Engineer: What surface does the binder cover?

Analyst: A patch of helices, strands and loops on a GyrI-like domain-containing protein from Lactococcus, with several aromatic side chains. The binding effects I describe may be plausible, but they and the structures are computed, not measured.

Engineer: Here is the target: MNYTITHIPEDYKMTAFGITFEDFNDWAGNAQKTAQLKQSIIENGALAELAKKSDGQIYQINYATEAGARRGFGVMGSFSEVANTDVFEFLAGDYLVFEMTGDDKNTLADQLTGYVFGQALSEISEWQYIGPSNATAVTENPNGTFTATMTLRAQKVEA

And here is the starting design, a 65-residue minibinder: MEEEEEEEIEEMIEEAKKMIERFLSRVGPKFRNNPKFWFFMNFVAAILSYLLWRLRRLRKRRRRQ

Backbone model:
Amino acid sequence: MNYTITHIPEDYKMTAFGITFEDFNDWAGNAQKTAQLKQSIIENGALAELAKKSDGQIYQINYATEAGARRGFGVMGSFSEVANTDVFEFLAGDYLVFEMTGDDKNTLADQLTGYVFGQALSEISEWQYIGPSNATAVTENPNGTFTATMTLRAQKVEA
Amino acid sequence: MEEEEEEEIEEMIEEAKKMIERFLSRVGPKFRNNPKFWFFMNFVAAILSYLLWRLRRLRKRRRRQ
């Protein structure tokens, strides 16, 4: 298991389409809602239009609002004029960074999130995830494979 | 009161961590490469992130008092 630490010196904004998780006991239904959102915003062109306002990179994001726990797809930058999105902050601080390479660009971010939260974080004693948000990007490698990169705000554990 | 609410959120975070640990102790390595496991952990990521967001906001308000 490999990770790095990076420091982000200033808060930054993101804009995302998302869904609110409503039933804690229905994680499969929440996964279906997330997939339906993604399909909808790809098919109607809204995600591509949002990406054009930014640098073109799409992130898969776990974040929060007053409405609750949200999961969605978004970009760096503040674009409050875009309908049906949230604008929220990623906070300055230290971040854990995880990477995973694979062949399926459509599932790699979910796979990496499963690895990070299902194994890697419990194995790292020096750092704890302090939230409130995390983001995962998927990029294509020159050889046609993909790399997912997940960033999570973390704090060094004091002895 | 806000101190009681903060304590409740801290308890929810600890309960979530314990639930994760119990779930992980019951699954084998083969299941961890299964999409159902990924979806469950994605749900855990969202809930934990929300609870940490709430805790941070409550602590920020208490520091002003």

Analyst: It meets the target mostly through its third helix. Each mutant is compared with the template, meaning the best design so far.

Engineer: What does W53N do? The binder's W53 lies against target A64, T65, E66 and P132.

Analyst: The predicted effect is negative, and the mutant has no reliable docked position. Asparagine is probably too small and polar to replace a broad ring spanning those residues.

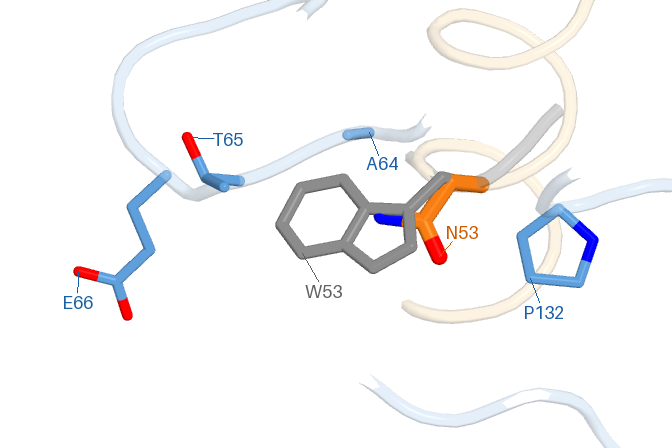
W53N near target A64, T65, E66 and P132, with the old side chain gray, the new one orange and target residues blue. The close-ups each come from a single predicted structure, whose polar contacts are dashed; a bond that most other predictions lack is treated as absent in the text.

Engineer: And S49T? That serine hydrogen-bonds to target Y129 and N134.

Analyst: The calculation is indifferent. Threonine keeps both bonds and adds contact with target Y63 and P132, so the extra methyl seems to fit without helping.

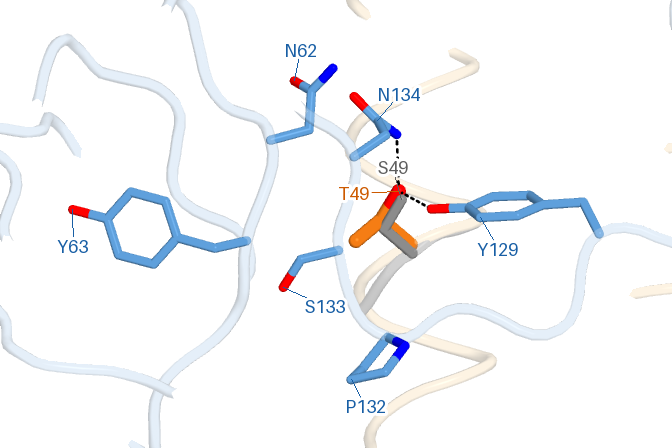
S49T among target N62, Y63, Y129, P132, S133 and N134.

Engineer: K36E reverses a charge on a residue that only grazes target W27.

Analyst: The predicted effect is neutral. Glutamate rests against W27, while small contacts come and go elsewhere. Charge appears to matter little here.

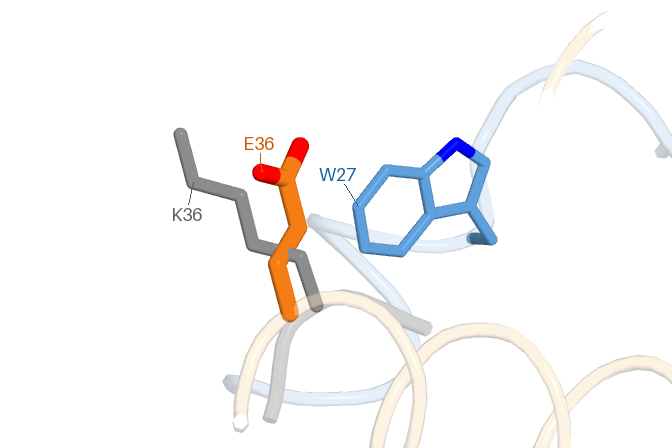
K36E beside target W27.

Engineer: What about Y50I, where the tyrosine covers target A64, G68 and A69?

Analyst: It is disfavored by the calculation, which finds no dependable binding arrangement. Those small target residues may need a flat ring lying across them, which isoleucine cannot supply.

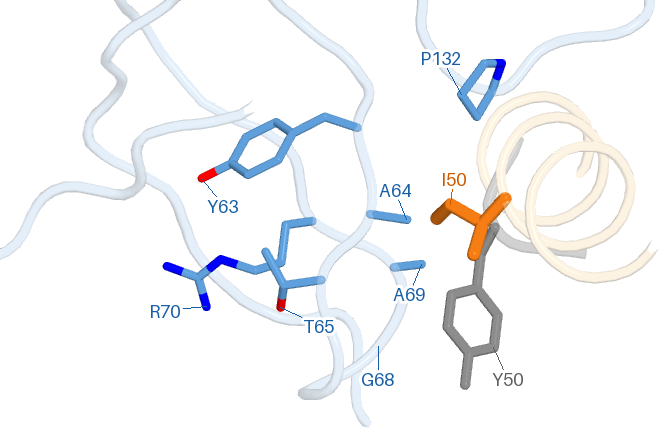
Y50I overlaid on the template's pose, near target Y63, A64, T65, G68, A69 and P132.

Engineer: N42 hydrogen-bonds to target R71 and touches T113. How does N42Y fare?

Analyst: The predicted effect is negative, and the binder's placement becomes uncertain. A bulky ring likely crowds a polar site that suits the compact amide.

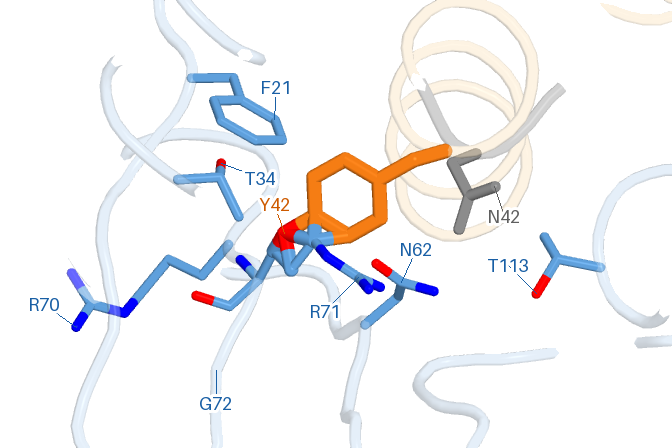
N42Y with target F21, N62, R71 and T113.

Engineer: F43 sits among target F21, F24 and W27. What happens with F43N?

Analyst: The calculation favors it, so it becomes the template. Asparagine still touches F21 and W27, and it hydrogen-bonds to target N30 and the backbone of F24. The site looks aromatic, but it holds polar partners that phenylalanine cannot satisfy, which may explain the gain. The binder's S49 also shifts its bonds from target Y129 and N134 to the backbones of N62 and P132.

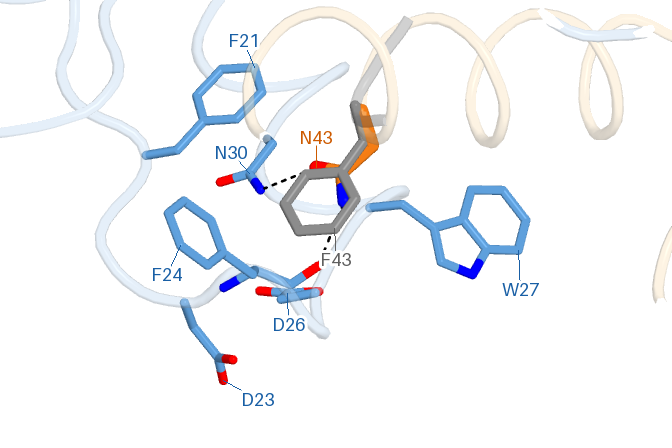
F43N among target F21, F24, W27 and N30.

Engineer: F40L changes a ring that leans on target W27.

Analyst: There is no real predicted change. Leucine touches W27 too, suggesting that an aliphatic side chain serves as well as a ring.

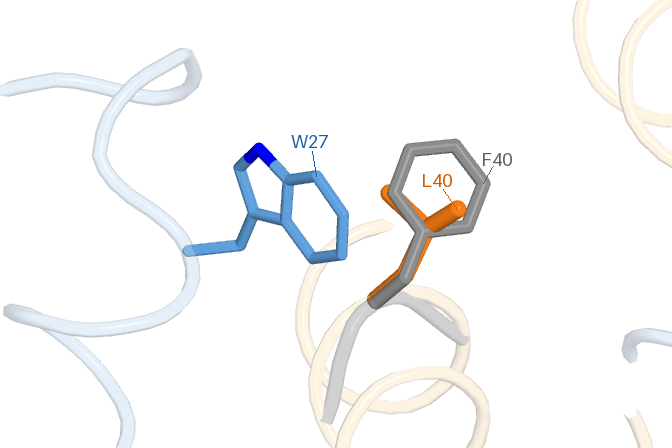
F40L beside target W27.

Engineer: L48 contacts target F117. What does L48E give?

Analyst: It is neither favored nor disfavored. Glutamate contacts target Y129 instead, and the binder's S49 changes partners. The leucine's contact with F117 seems dispensable.

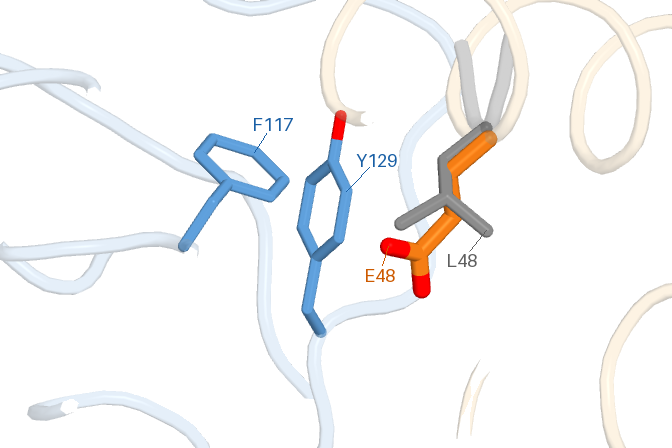
L48E with target F117 and Y129.

Engineer: And I47P, where isoleucine rests on target F24?

Analyst: The predicted effect is strongly negative, with no trustworthy model of the complex. Proline lacks the backbone amide hydrogen a helix needs, so it probably distorts the main binding helix. That tells us little about the F24 contact itself.

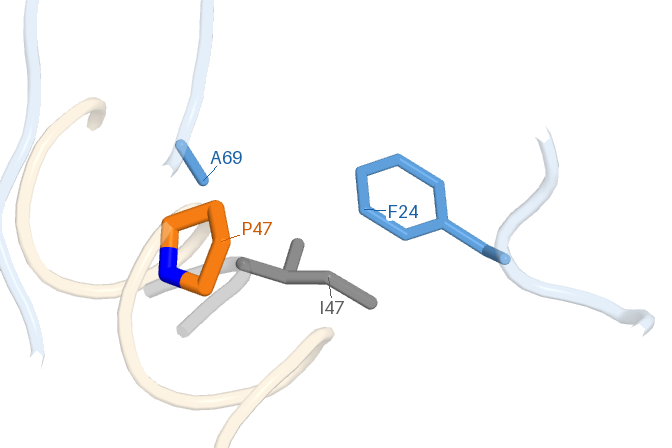
I47P near target F24 and A69.

Engineer: L48H goes back to the leucine against target F117.

Analyst: The prediction stays about level. Histidine reaches both F117 and Y129. With leucine, glutamate and histidine all comparable, this position looks permissive.

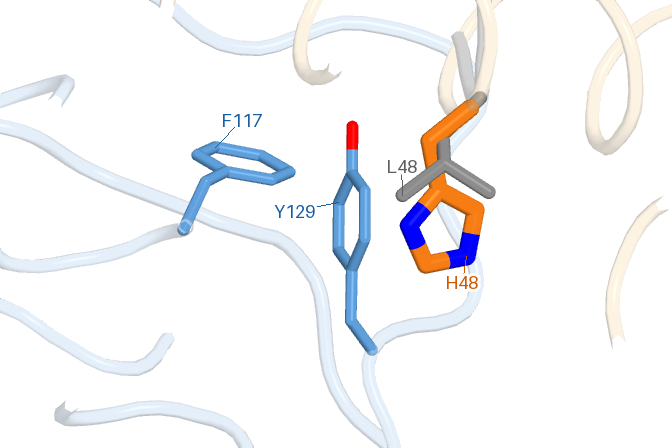
L48H with target F117 and Y129.

Engineer: In the current template, K36 lies against target W27. What about K36R?

Analyst: The calculation shows no preference. Arginine keeps that contact, as glutamate did, so the carbon portion of the side chain may be all W27 needs.

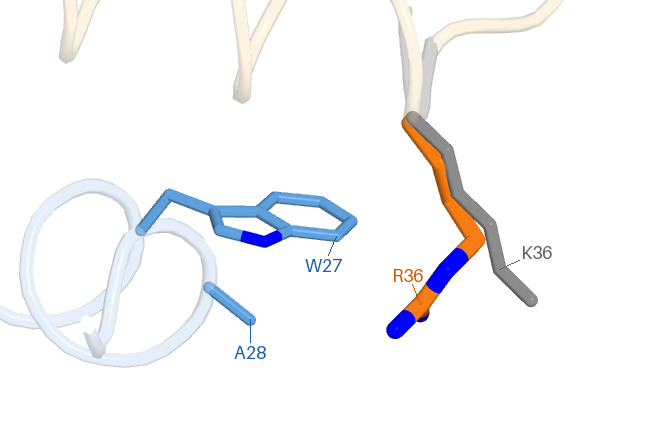
K36R near target W27 and A28.

Engineer: F37G removes a ring that touches target G114.

Analyst: The predicted effect is negligible. Glycine makes no lasting contact with the target, so the phenylalanine apparently contributes little in this template.

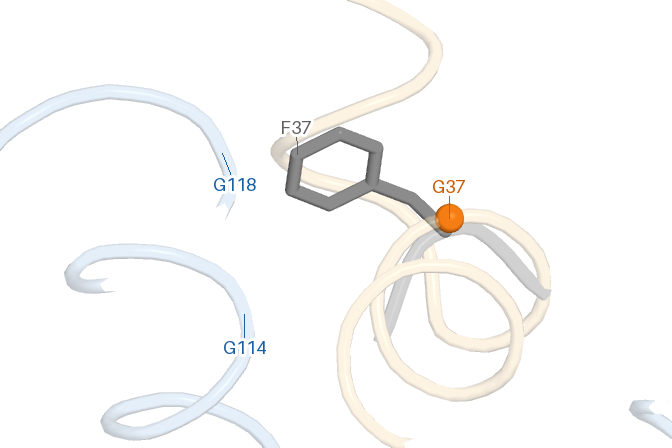
F37G near target G114 and G118.

Engineer: M41 lies over target G114 and G118. How does M41V do?

Analyst: It is strongly favored by the calculation, and the template now carries F43N+M41V. Valine touches both glycines and also F117. Glycines leave the surface of the target's helix exposed, and a short, branched side chain plausibly fits there more snugly than long, flexible methionine. Meanwhile the binder's F37 moves from G114 to G118, and its R32 reaches target Q119.

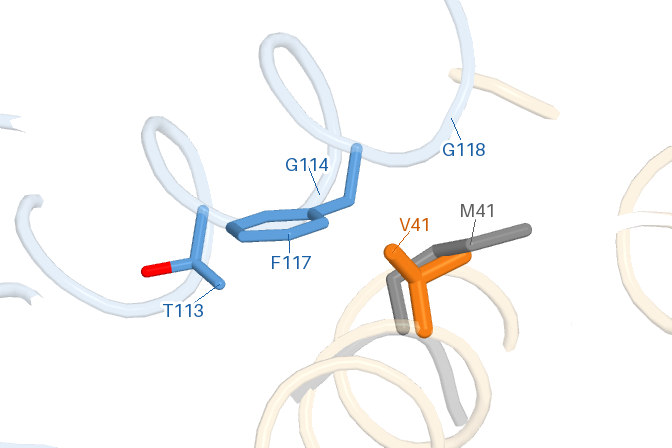
M41V with target T113, G114, F117 and G118.

Engineer: With F37 now against target G118, what does F37Y do?

Analyst: The predicted effect is positive, and the edit joins the template. Tyrosine hydrogen-bonds to the backbone of G118, the binder's I20 gains contact with that glycine, and R32 leaves Q119. The added hydroxyl is the likely cause. A position that tolerated losing its side chain can still gain from one that finds a polar partner.

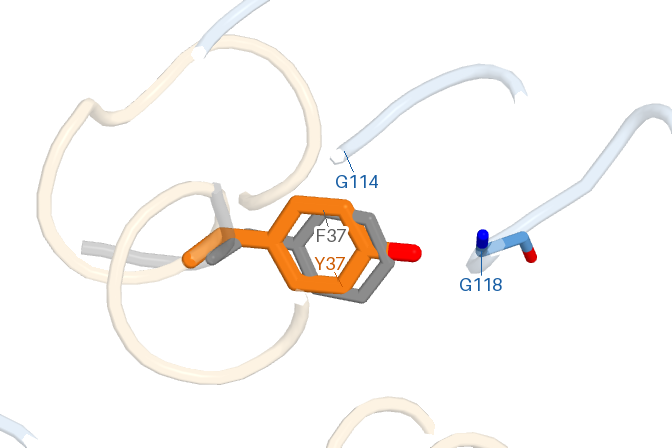
F37Y near target G114 and G118.

Engineer: Y50 now spans target F24, A64, G68 and A69. What about Y50E?

Analyst: The calculation strongly disfavors it. Glutamate retains the contacts with A64, G68 and A69 and even hydrogen-bonds to the A69 backbone, but it loses F24. As with isoleucine, the missing ring is the probable problem, perhaps compounded by placing a charge on a nonpolar patch.

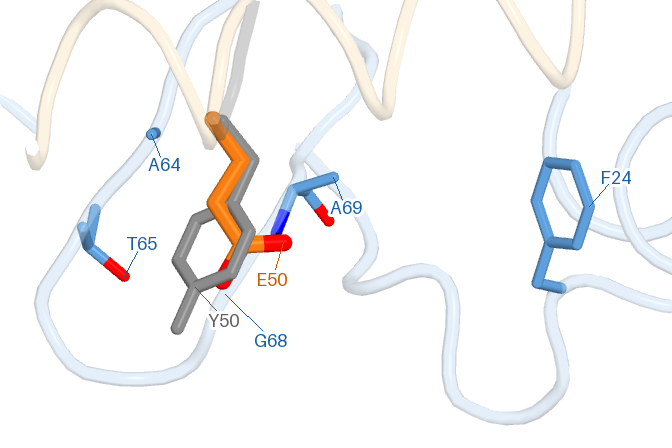
Y50E with target F24, A64, T65, G68 and A69.

Engineer: R22K is in the binder's first helix, where the arginine has no consistent target contact.

Analyst: Its predicted effect is negative. Lysine makes no consistent contact either, and the binder's N42 gains a hydrogen bond to the backbone of target G114. The contacts do not explain this result.

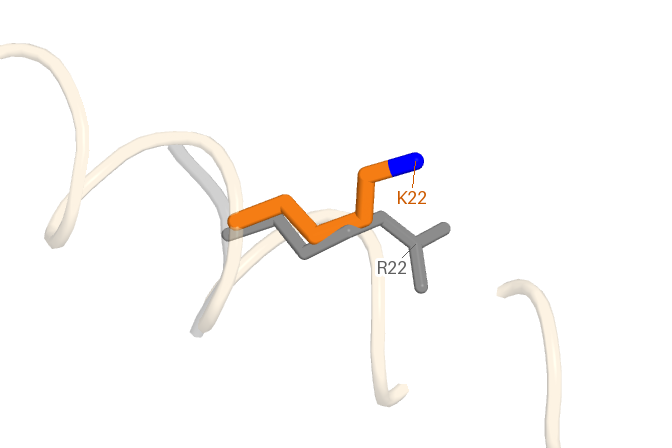
R22K, with no target residue close enough to be drawn.

Engineer: W38 touches target D110 and Q111. And W38I?

Analyst: The predicted outcome is essentially unchanged. Isoleucine touches the same residues, so the large ring seems unnecessary.

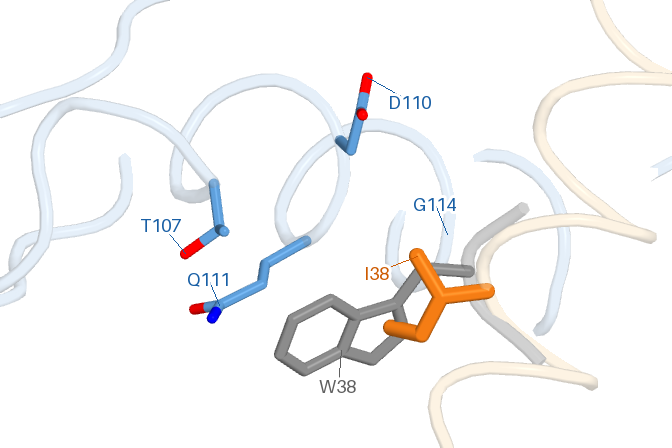
W38I with target T107, D110, Q111 and G114.

Engineer: Which design is best overall?

Analyst: The one carrying F37Y+M41V+F43N. The calculation strongly favors it over the start and models its interface with confidence.

Its sequence is: MEEEEEEEIEEMIEEAKKMIERFLSRVGPKFRNNPKYWFFVNNVAAILSYLLWRLRRLRKRRRRQ

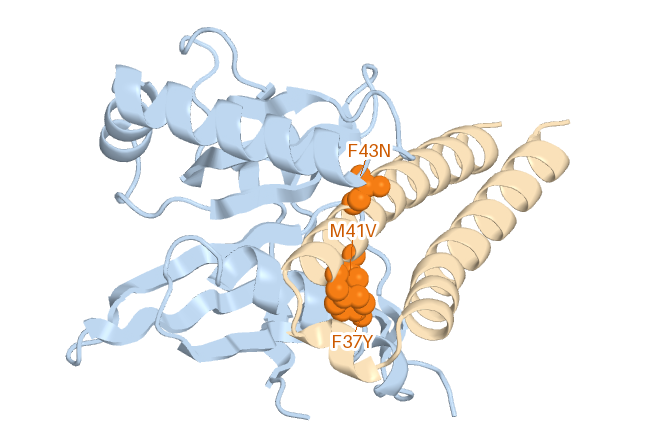
The whole final complex, with the target pale blue, the binder pale orange and side chains that differ from the start as orange spheres.

Engineer: So what does this target want from a binder?

Analyst: The predictions favor an unbroken helix with large aromatics at binder positions 50 and 53: tyrosine over target F24, A64, G68 and A69, and tryptophan between the A64 to E66 stretch and P132. They favor compact, hydrophobic valine at 41 against target G114, F117 and G118, with tyrosine at 37 bonding to the G118 backbone. Asparagine suits both 42, near target R71 and D110, and 43, where it reaches N30 and the F24 backbone.

Binder positions 36, 38, 40, 48 and 49 tolerate the edits tried, without predicted gain. The calculation argues against proline within the binding helix, a bulky ring at 42, giving up the rings at 50 or 53 and, for unclear reasons, lysine at 22.